# Varying a minibinder against a Campylobacter HicB antitoxin

This site asks a binder to do several kinds of chemistry at once: satisfy an exposed stretch of backbone, cover nonpolar side chains and a helix face built largely of small residues, and accommodate the charges around them. It belongs to a HicB-family antitoxin from a Campylobacter toxin-antitoxin system.

Target sequence: MKDLEYYLNLPYKIEIEKIPENDGGGYCAMMPEFKGTALFWGDGKSEVEALKDLKLAFKSALTGLIESGKKIPEPKAKTDKTKSIAITLKQSVIDRIDRHAKELGISRSALIFKGMDSYLNNVMKA

The binder has 64 residues and meets the target mainly through its first helix and first strand.

Starting binder: EDYQTKLRKIMRKLKKKFVKNPKGRFYLFFETEREIEVVFENFSKKDIKEFLKLLKEEMKRVFN

Predicted complex (target, then binder):
């Protein structure tokens, strides 16, 4: 069973954004890998302060996620390698994929990934 | 802007209105894309009720 300390030591990405004065100013720090799982952030007058606040928020959110038994995302930086695979699809399906990929300005492979990722994360659980 | 980015902006805006409680903290868990649970730490029951009232109002304004 993975505990709080396990997740606290994983190399999650952190994004820090300077907030326009019209939106209150300061800095907001967040962890994009938790998108779709939990929403928490850090606020501060500086990047360092926002990061410190984020670390407190992260610890609180992790504690709640573990207690609720929810699946907690892990960063993929070091072990997630790209592999080539072959698939067989009807030509009409390929043409549809290629048309939409062109409209989005992305590759065939990127569109296939986006579609599969969306399906697995939003429709199928587990 | 996606749903969760808009939601984060709403929650940040509301947090600033409760500046009286500098130790107050809250976050959300997603059960589904649109089904959420808000968790509050160091908030009084009165402040939680007011926060949730304002959250519902802001979500209606932003998401129609």
């Amino acid at each position: 069973m993975k505990d709080l300390e396990y997740y606290l030591n994983l190399p999650y990405k952190i994004e820090i954004e300077k907030i326009p004065e019209n939106d209150g100013g300061g800095y907001c720090a967040m962890m994009p890998e938790f998108k779709g799982t939990a929403l928490f952030w850090g606020d501060g007058k500086s990047e360092v302060e926002a990061l410190k606040d984020l670390k407190l928020a992260f610890k609180s959110a992790l504690t709640g996620l573990i207690e609720s038994g929810k699946k907690i995302p892990e960063p993929k930086a070091k072990t997630d390698k790209t592999k080539s695979i072959a698939i067989t699809l009807k030509q009409s399906v390929i043409d549809r994929i290629d048309r939409h990929a062109k409209e989005l300005g992305i590759s065939r492979s990127a569109l296939i990934f986006k579609g599969m990722d969306s399906y697995l994360n939003n429709v199928m659980k587990a | 802007e996606d749903y969760q980015t808009k939601l984060r902006k709403i929650m940040r805006k509301l947090k600033k209105k409760f500046v009286k409680n500098p130790k107050g903290r809250f976050y959300l868990f997603f059960e589904t894309e649109r089904e959420i649970e808000v968790v509050f730490e160091n908030f009084s029951k009165k402040d939680i009720k007011e926060f949730l009232k304002l959250l519902k109002e802001e979500m209606k304004r932003v998401f129609n």

Each step mutates the parent, meaning the best design so far, and is judged against it. All structures and binding effects here are computed, and none has been tested by experiment.

## Step 1: alanine in place of Phe30, lysine in place of Glu41

This variant is less likely to bind, by the model. In the parent, binder Phe30 lies against target Gly36, Thr37, Ala38 and Leu39 and shares a backbone hydrogen bond with Thr37, while binder Glu41 hydrogen-bonds to target Ser60. The variant cannot be placed reliably. Losing the ring is a plausible cause, but the charge reversal may contribute.

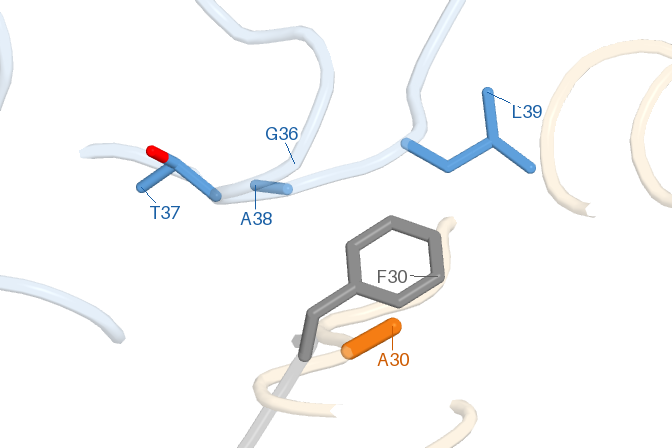
Alanine (orange) in place of binder Phe30 (gray), with target Gly36, Thr37, Ala38 and Leu39 in blue. In every panel, a dashed line is a polar contact in that particular model; only those that persist from model to model count as bonds in the text.

## Step 2: arginine in place of Asp2, leucine in place of Phe30

Predicted affinity decreases with this pair. Binder Asp2, in a loop, forms a salt bridge with target Lys35, which arginine would be expected to repel. Leucine keeps position 30 nonpolar but lacks the broad, flat ring. The modeled complex is too uncertain to show new contacts, and the starting design remains the parent.

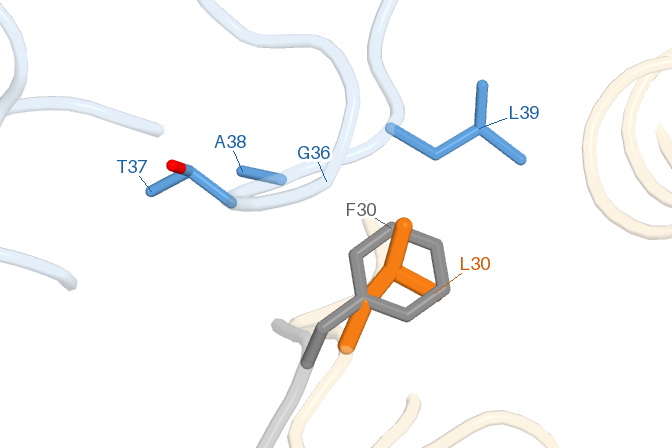
Leucine in place of binder Phe30, with target Gly36 through Leu39.

## Step 3: isoleucine in place of Phe29

Isoleucine brings a predicted gain and is carried forward. On the binder's first strand, Phe29 touches target Ala38, Gly64, Leu65 and Lys70; isoleucine keeps all but Ala38. The contacts alone do not explain the gain, though a side chain branched near the backbone generally suits a strand and may fit more comfortably here.

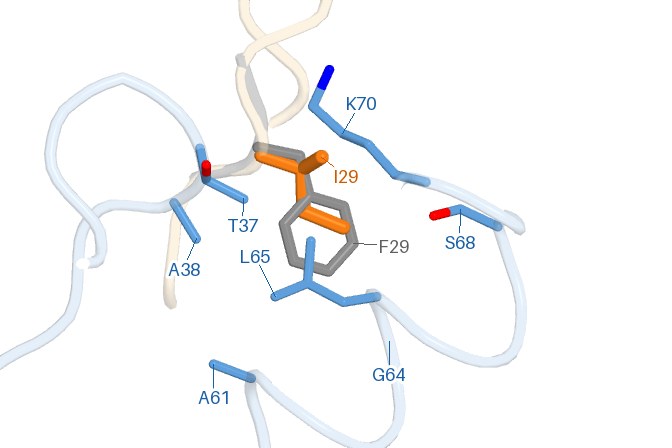
Isoleucine in place of binder Phe29, near target Ala38, Gly64, Leu65 and Lys70.

## Step 4: glutamine in place of Tyr27, tyrosine in place of Glu31

These strand mutations come out behind in the prediction. Binder Tyr27 rests against target Phe40, Ser60 and Ala61 and hydrogen-bonds to the Ser60 backbone. Glutamine retains that bond and also bonds to the serine side chain, but offers less nonpolar surface. Binder Tyr31 meets target Ser68 and Lys70, where glutamate only grazed Lys70. Added contacts evidently need not improve a design.

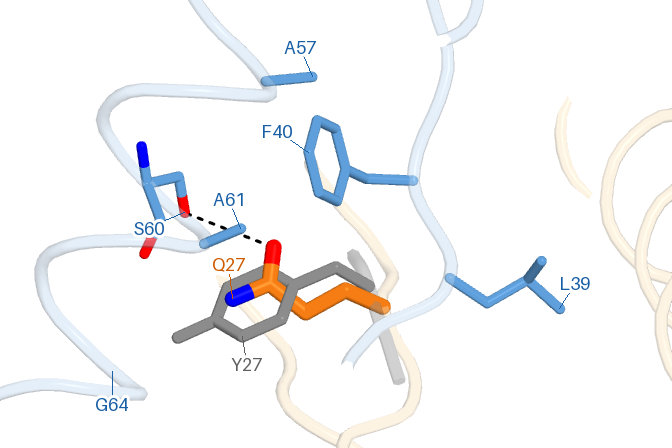
Glutamine in place of binder Tyr27, near target Phe40, Ser60 and Ala61.

## Step 5: leucine in place of Met11, glutamine in place of Arg25

Predicted binding is reduced. On the binder helix, leucine contacts target Trp41 as methionine does. On the strand, Arg25 forms a salt bridge with target Asp53 and lies along Leu56 and Ala57, whereas glutamine merely brushes that helix. This looks like the costlier mutation, and a new contact between binder Tyr27 and target Gly64 does not rescue the pair.

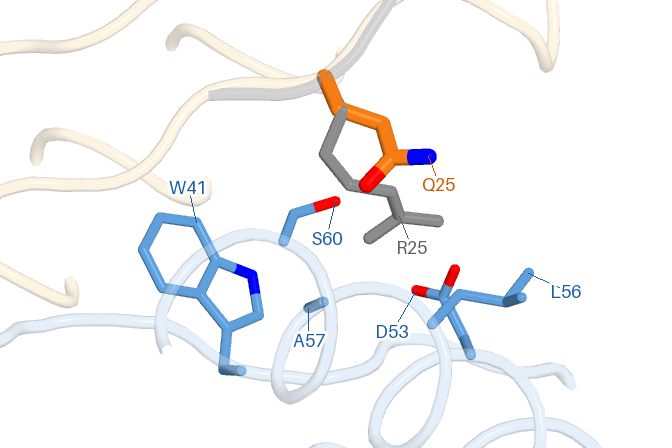
Glutamine in place of binder Arg25, near target Asp53, Leu56, Ala57 and Ser60.

## Step 6: glutamate in place of Asp2, isoleucine in place of Leu28

Predicted binding is essentially unchanged, so the parent stays. Binder Ile28 preserves both the packing and the backbone hydrogen bond with target Leu39, as suits a conservative exchange. Binder Glu2 loses the salt bridge to target Lys35, suggesting that this bridge matters little, unless the isoleucine compensates.

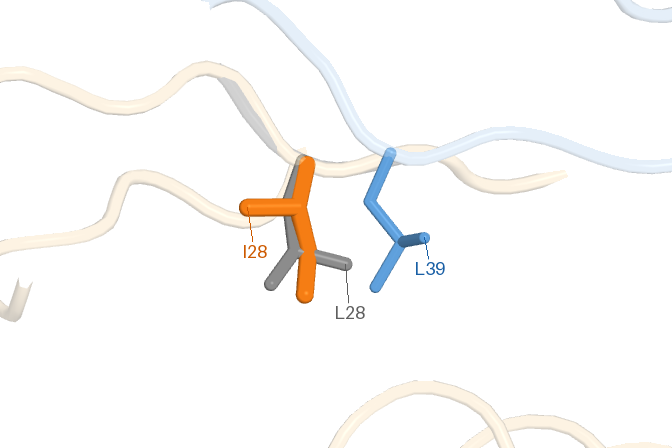
Isoleucine in place of binder Leu28, beside target Leu39.

## Step 7: tryptophan in place of Lys15

Tryptophan gives a predicted loss. From the binder helix, Lys15 leans on target Trp41 and forms salt bridges with Asp43 and Asp53. The replacement only skims Trp41 and Asp43. Lysine's flexible stem and positive tip appear to match this aromatic and acidic patch in a way that a bulky neutral ring cannot.

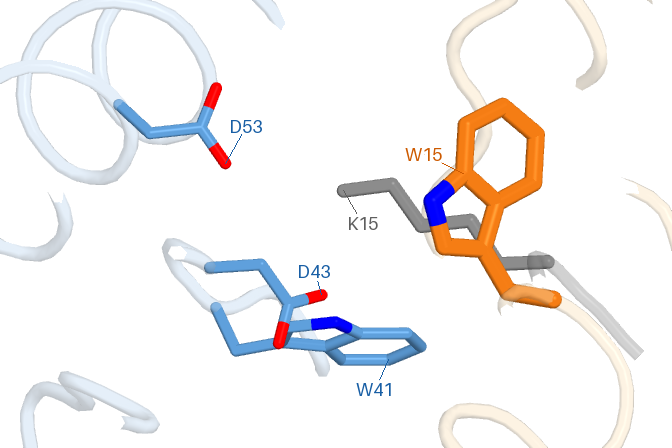
Tryptophan in place of binder Lys15, with target Trp41, Asp43 and Asp53.

## Step 8: aspartate in place of both Gln4 and Ile29

Predicted affinity decreases sharply. Binder Asp29 gains a salt bridge with target Lys70 but gives up Gly64 and Leu65. Binder position 4 trades a hydrogen bond to the target Gly36 backbone for contact with Lys35, and binder Tyr27 loses its bond to target Ser60. Putting a charge against nonpolar surface is probably costly, although this step does not isolate that effect.

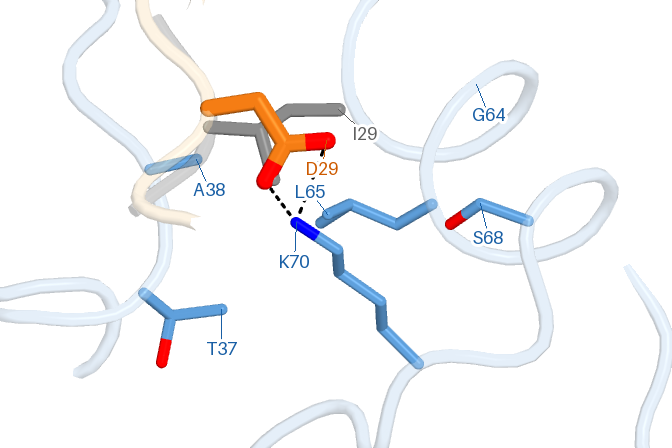
Aspartate in place of binder Ile29, near target Gly64, Leu65 and Lys70.

## Step 9: glutamate in place of Lys16, serine in place of Phe30

The pair falls far behind in the prediction, with no dependable bound arrangement. In the parent, binder Lys16 donates a hydrogen bond to the target Gly24 backbone, which glutamate's charged side chain cannot do. Serine is small and polar where Phe30 covers target Gly36 through Leu39. Each replacement of that ring so far accompanies a loss, though always alongside another mutation.

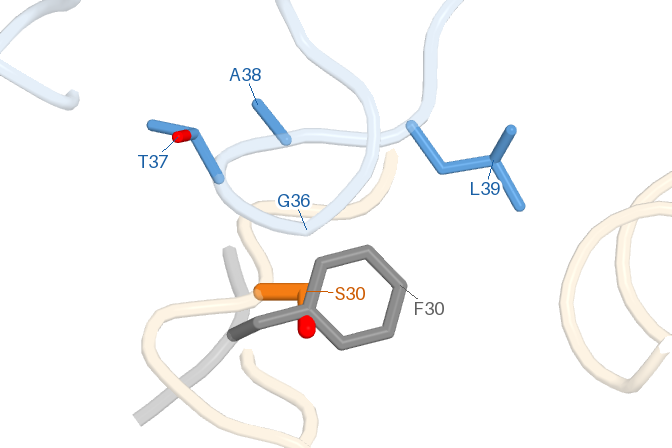
Serine in place of binder Phe30, with target Gly36 through Leu39.

## Step 10: methionine in place of Arg25, valine in place of Ile29

By the model, this variant is less likely to bind. Binder Met25 still lies along target Leu56 and Ala57 but cannot pair with Asp53. The shorter Val29 keeps target Leu65 and Lys70 and loses Gly64, while binder Tyr27 again loses its bond to the target Ser60 backbone. Missing charge, thinner packing or both could be responsible.

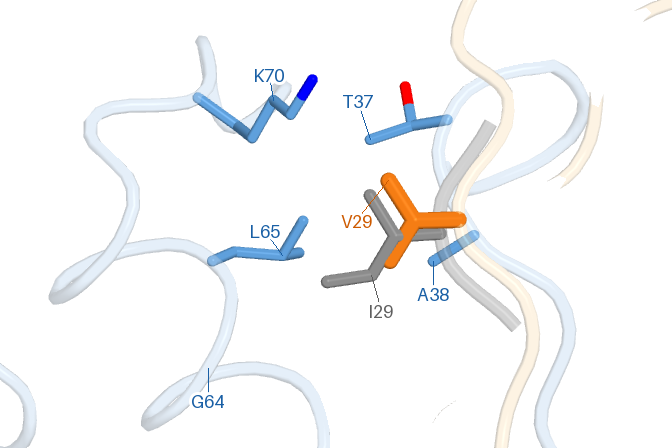
Valine in place of binder Ile29, near target Gly64, Leu65 and Lys70.

## Step 11: glutamine in place of Lys16

Glutamine comes out about level in the prediction and is not kept. The hydrogen bond from binder Lys16 to the target Gly24 backbone gives way to a faint contact. That bond therefore seems dispensable, which points toward Ser30 as the trouble in step 9, although glutamate at position 16 could carry its own penalty.

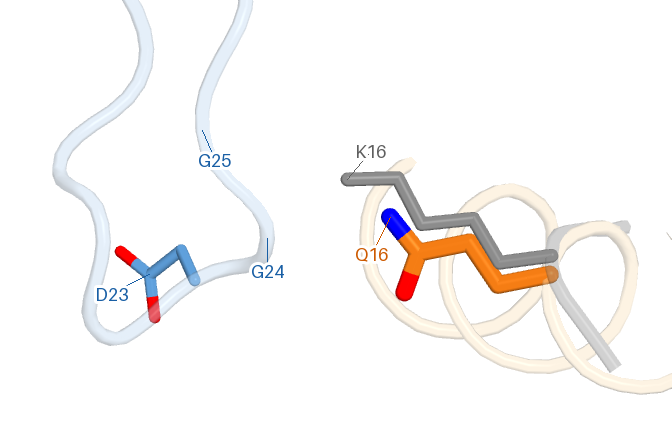
Glutamine in place of binder Lys16, with target Asp23, Gly24 and Gly25.

## Step 12: lysine in place of Leu7, leucine in place of Lys16

These helix mutations produce a large predicted loss, and the model finds no trustworthy placement. In the parent, binder Leu7 sits against target Leu39, a nonpolar contact poorly suited to a charge. Since Lys16 can give up its bond to target Gly24 at little cost, Lys7 is the stronger suspect, but Leu16 is not tested alone.

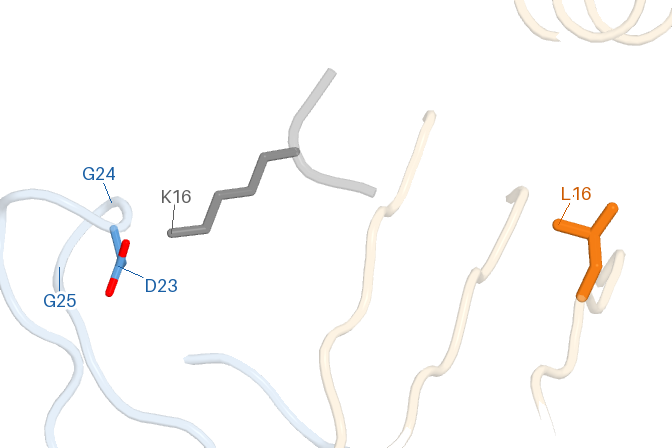
Leucine in place of binder Lys16, overlaid on the parent's pose near target Asp23, Gly24 and Gly25.

## Step 13: glycine in place of Arg25

With glycine, predicted binding is reduced. Removing this binder side chain removes the salt bridge to target Asp53 and the contacts with Leu56 and Ala57. The single mutation supports a role for arginine, though glycine may also loosen the strand.

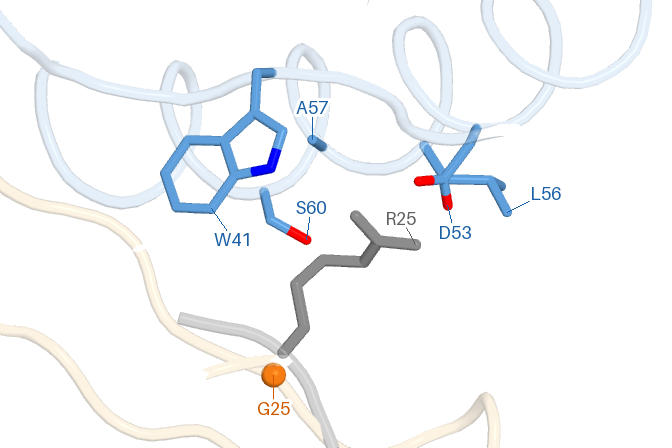
Glycine in place of binder Arg25, near target Asp53, Leu56 and Ala57.

## Step 14: isoleucine in place of Arg25

Isoleucine also comes out behind in the prediction. It makes only glancing contact with target Ser60 and does not engage Asp53, Leu56 or Ala57. Because isoleucine favors strands, backbone flexibility is unlikely to be the whole explanation at this binder position. Glutamine, methionine, glycine and isoleucine all lack arginine's combination of reach and positive charge.

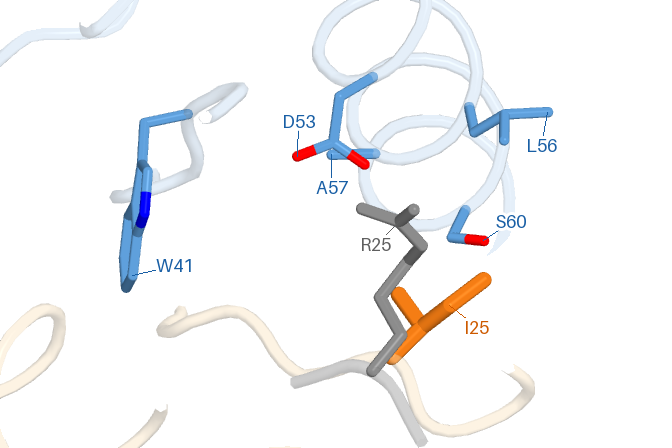
Isoleucine in place of binder Arg25, near target Asp53, Leu56, Ala57 and Ser60.

## Step 15: glycine in place of Met11, phenylalanine in place of Tyr27

Predicted affinity increases greatly, and both mutations enter the parent. Binder Phe27 keeps target Ser60 and Ala61 and gains Gly64, giving up Phe40 and the hydrogen bond to Ser60. Binder Gly11 scarcely reaches target Trp41. Elsewhere, binder Gln4 and Lys15 gain packing against target Lys35 and Asp43, respectively.

A ring without a hydroxyl may settle better on the target helix, and removing methionine may let the binder helix shift. Neither mutation is tested alone, so the credit belongs to the pair.

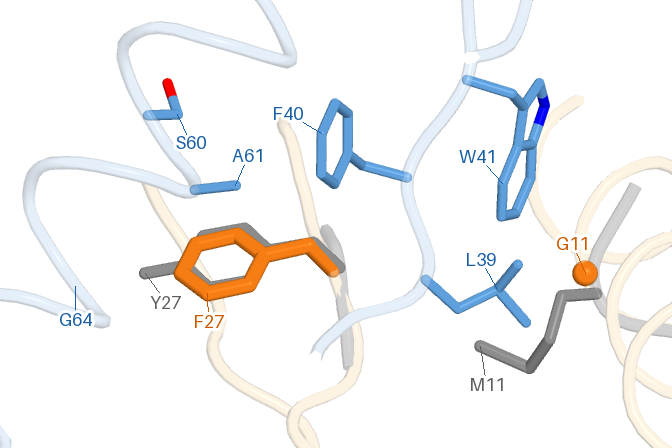
Phenylalanine in place of binder Tyr27 and glycine in place of Met11, near target Phe40, Trp41, Ser60, Ala61 and Gly64.

## Step 16: glutamate in place of Pro22, phenylalanine in place of Ile36

Predicted binding is improved, and this variant becomes the parent. Binder position 22 is in a loop and position 36 is on the second strand; neither holds a lasting contact with the target before or after. The contacts do not explain the gain, which might arise within the binder's own fold.

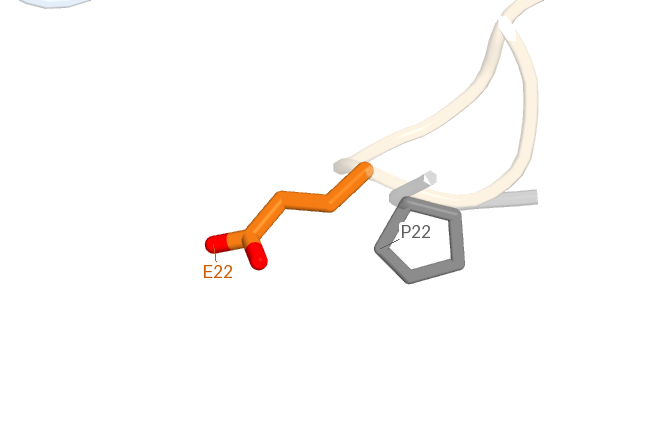
Glutamate in place of binder Pro22, with no target residue close enough to show.

## Step 17: glycine in place of Thr32

Glycine leaves predicted affinity about where it was and is not adopted. Neither residue at this position on the binder's first strand engages the target consistently. Neighboring binder Glu31 gains a salt bridge with target Lys70, with no evident net benefit.

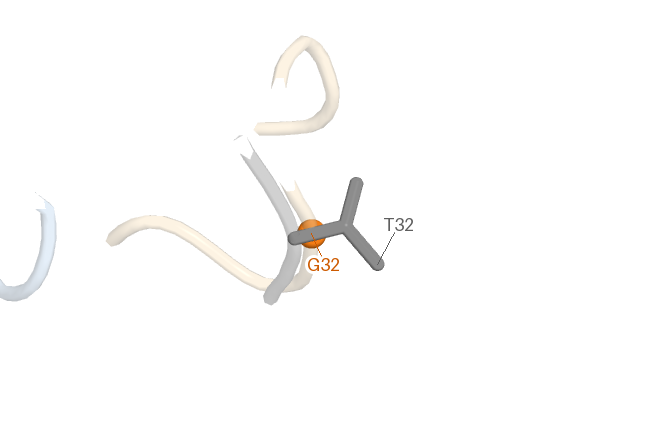
Glycine in place of binder Thr32, with no target residue near enough to draw.

## The resulting design

The best design is the one from step 16. It carries glycine in place of Met11, glutamate in place of Pro22, phenylalanine in place of both Tyr27 and Ile36, and isoleucine in place of Phe29. It comes out far ahead of the start in the prediction, and its interface is modeled with confidence.

Final binder: EDYQTKLRKIGRKLKKKFVKNEKGRFFLIFETEREFEVVFENFSKKDIKEFLKLLKEEMKRVFN

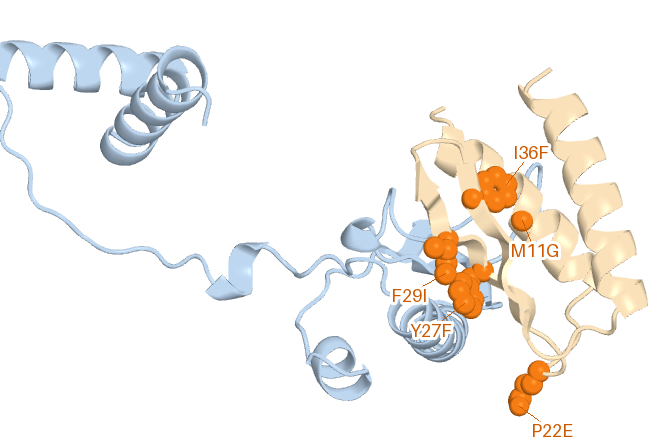
The final complex, with the target pale blue, the binder pale orange and side chains that differ from the start as orange spheres.

## What this target wants from a binder

The predictions favor a binder strand that pairs with the target backbone and presents nonpolar side chains. Binder Leu28 and Phe30 make backbone hydrogen bonds with target Leu39 and Thr37, and Phe30 appears to need its ring. Against the target helix, isoleucine is preferred to phenylalanine at binder position 29, and phenylalanine at 27 is favored together with glycine at 11.

They also favor long, positive side chains facing target Asp43 and Asp53, with single mutations supporting binder Lys15 and Arg25. Binder Leu7 is probably best kept nonpolar against target Leu39. Binder Arg8 and Arg12 both contact target Trp41, and Arg12 pairs with Asp43, but their importance is untested.

The changes to avoid, by the model, are removing the positive charge at binder position 15 or 25 and, on evidence from paired mutations, shrinking Phe30 or placing a charge at 7 or 29. Positions 2, 16 and 32 tolerate some variation. An extra hydrogen bond or salt bridge does not guarantee a predicted gain, especially when nonpolar contact is given up to make it.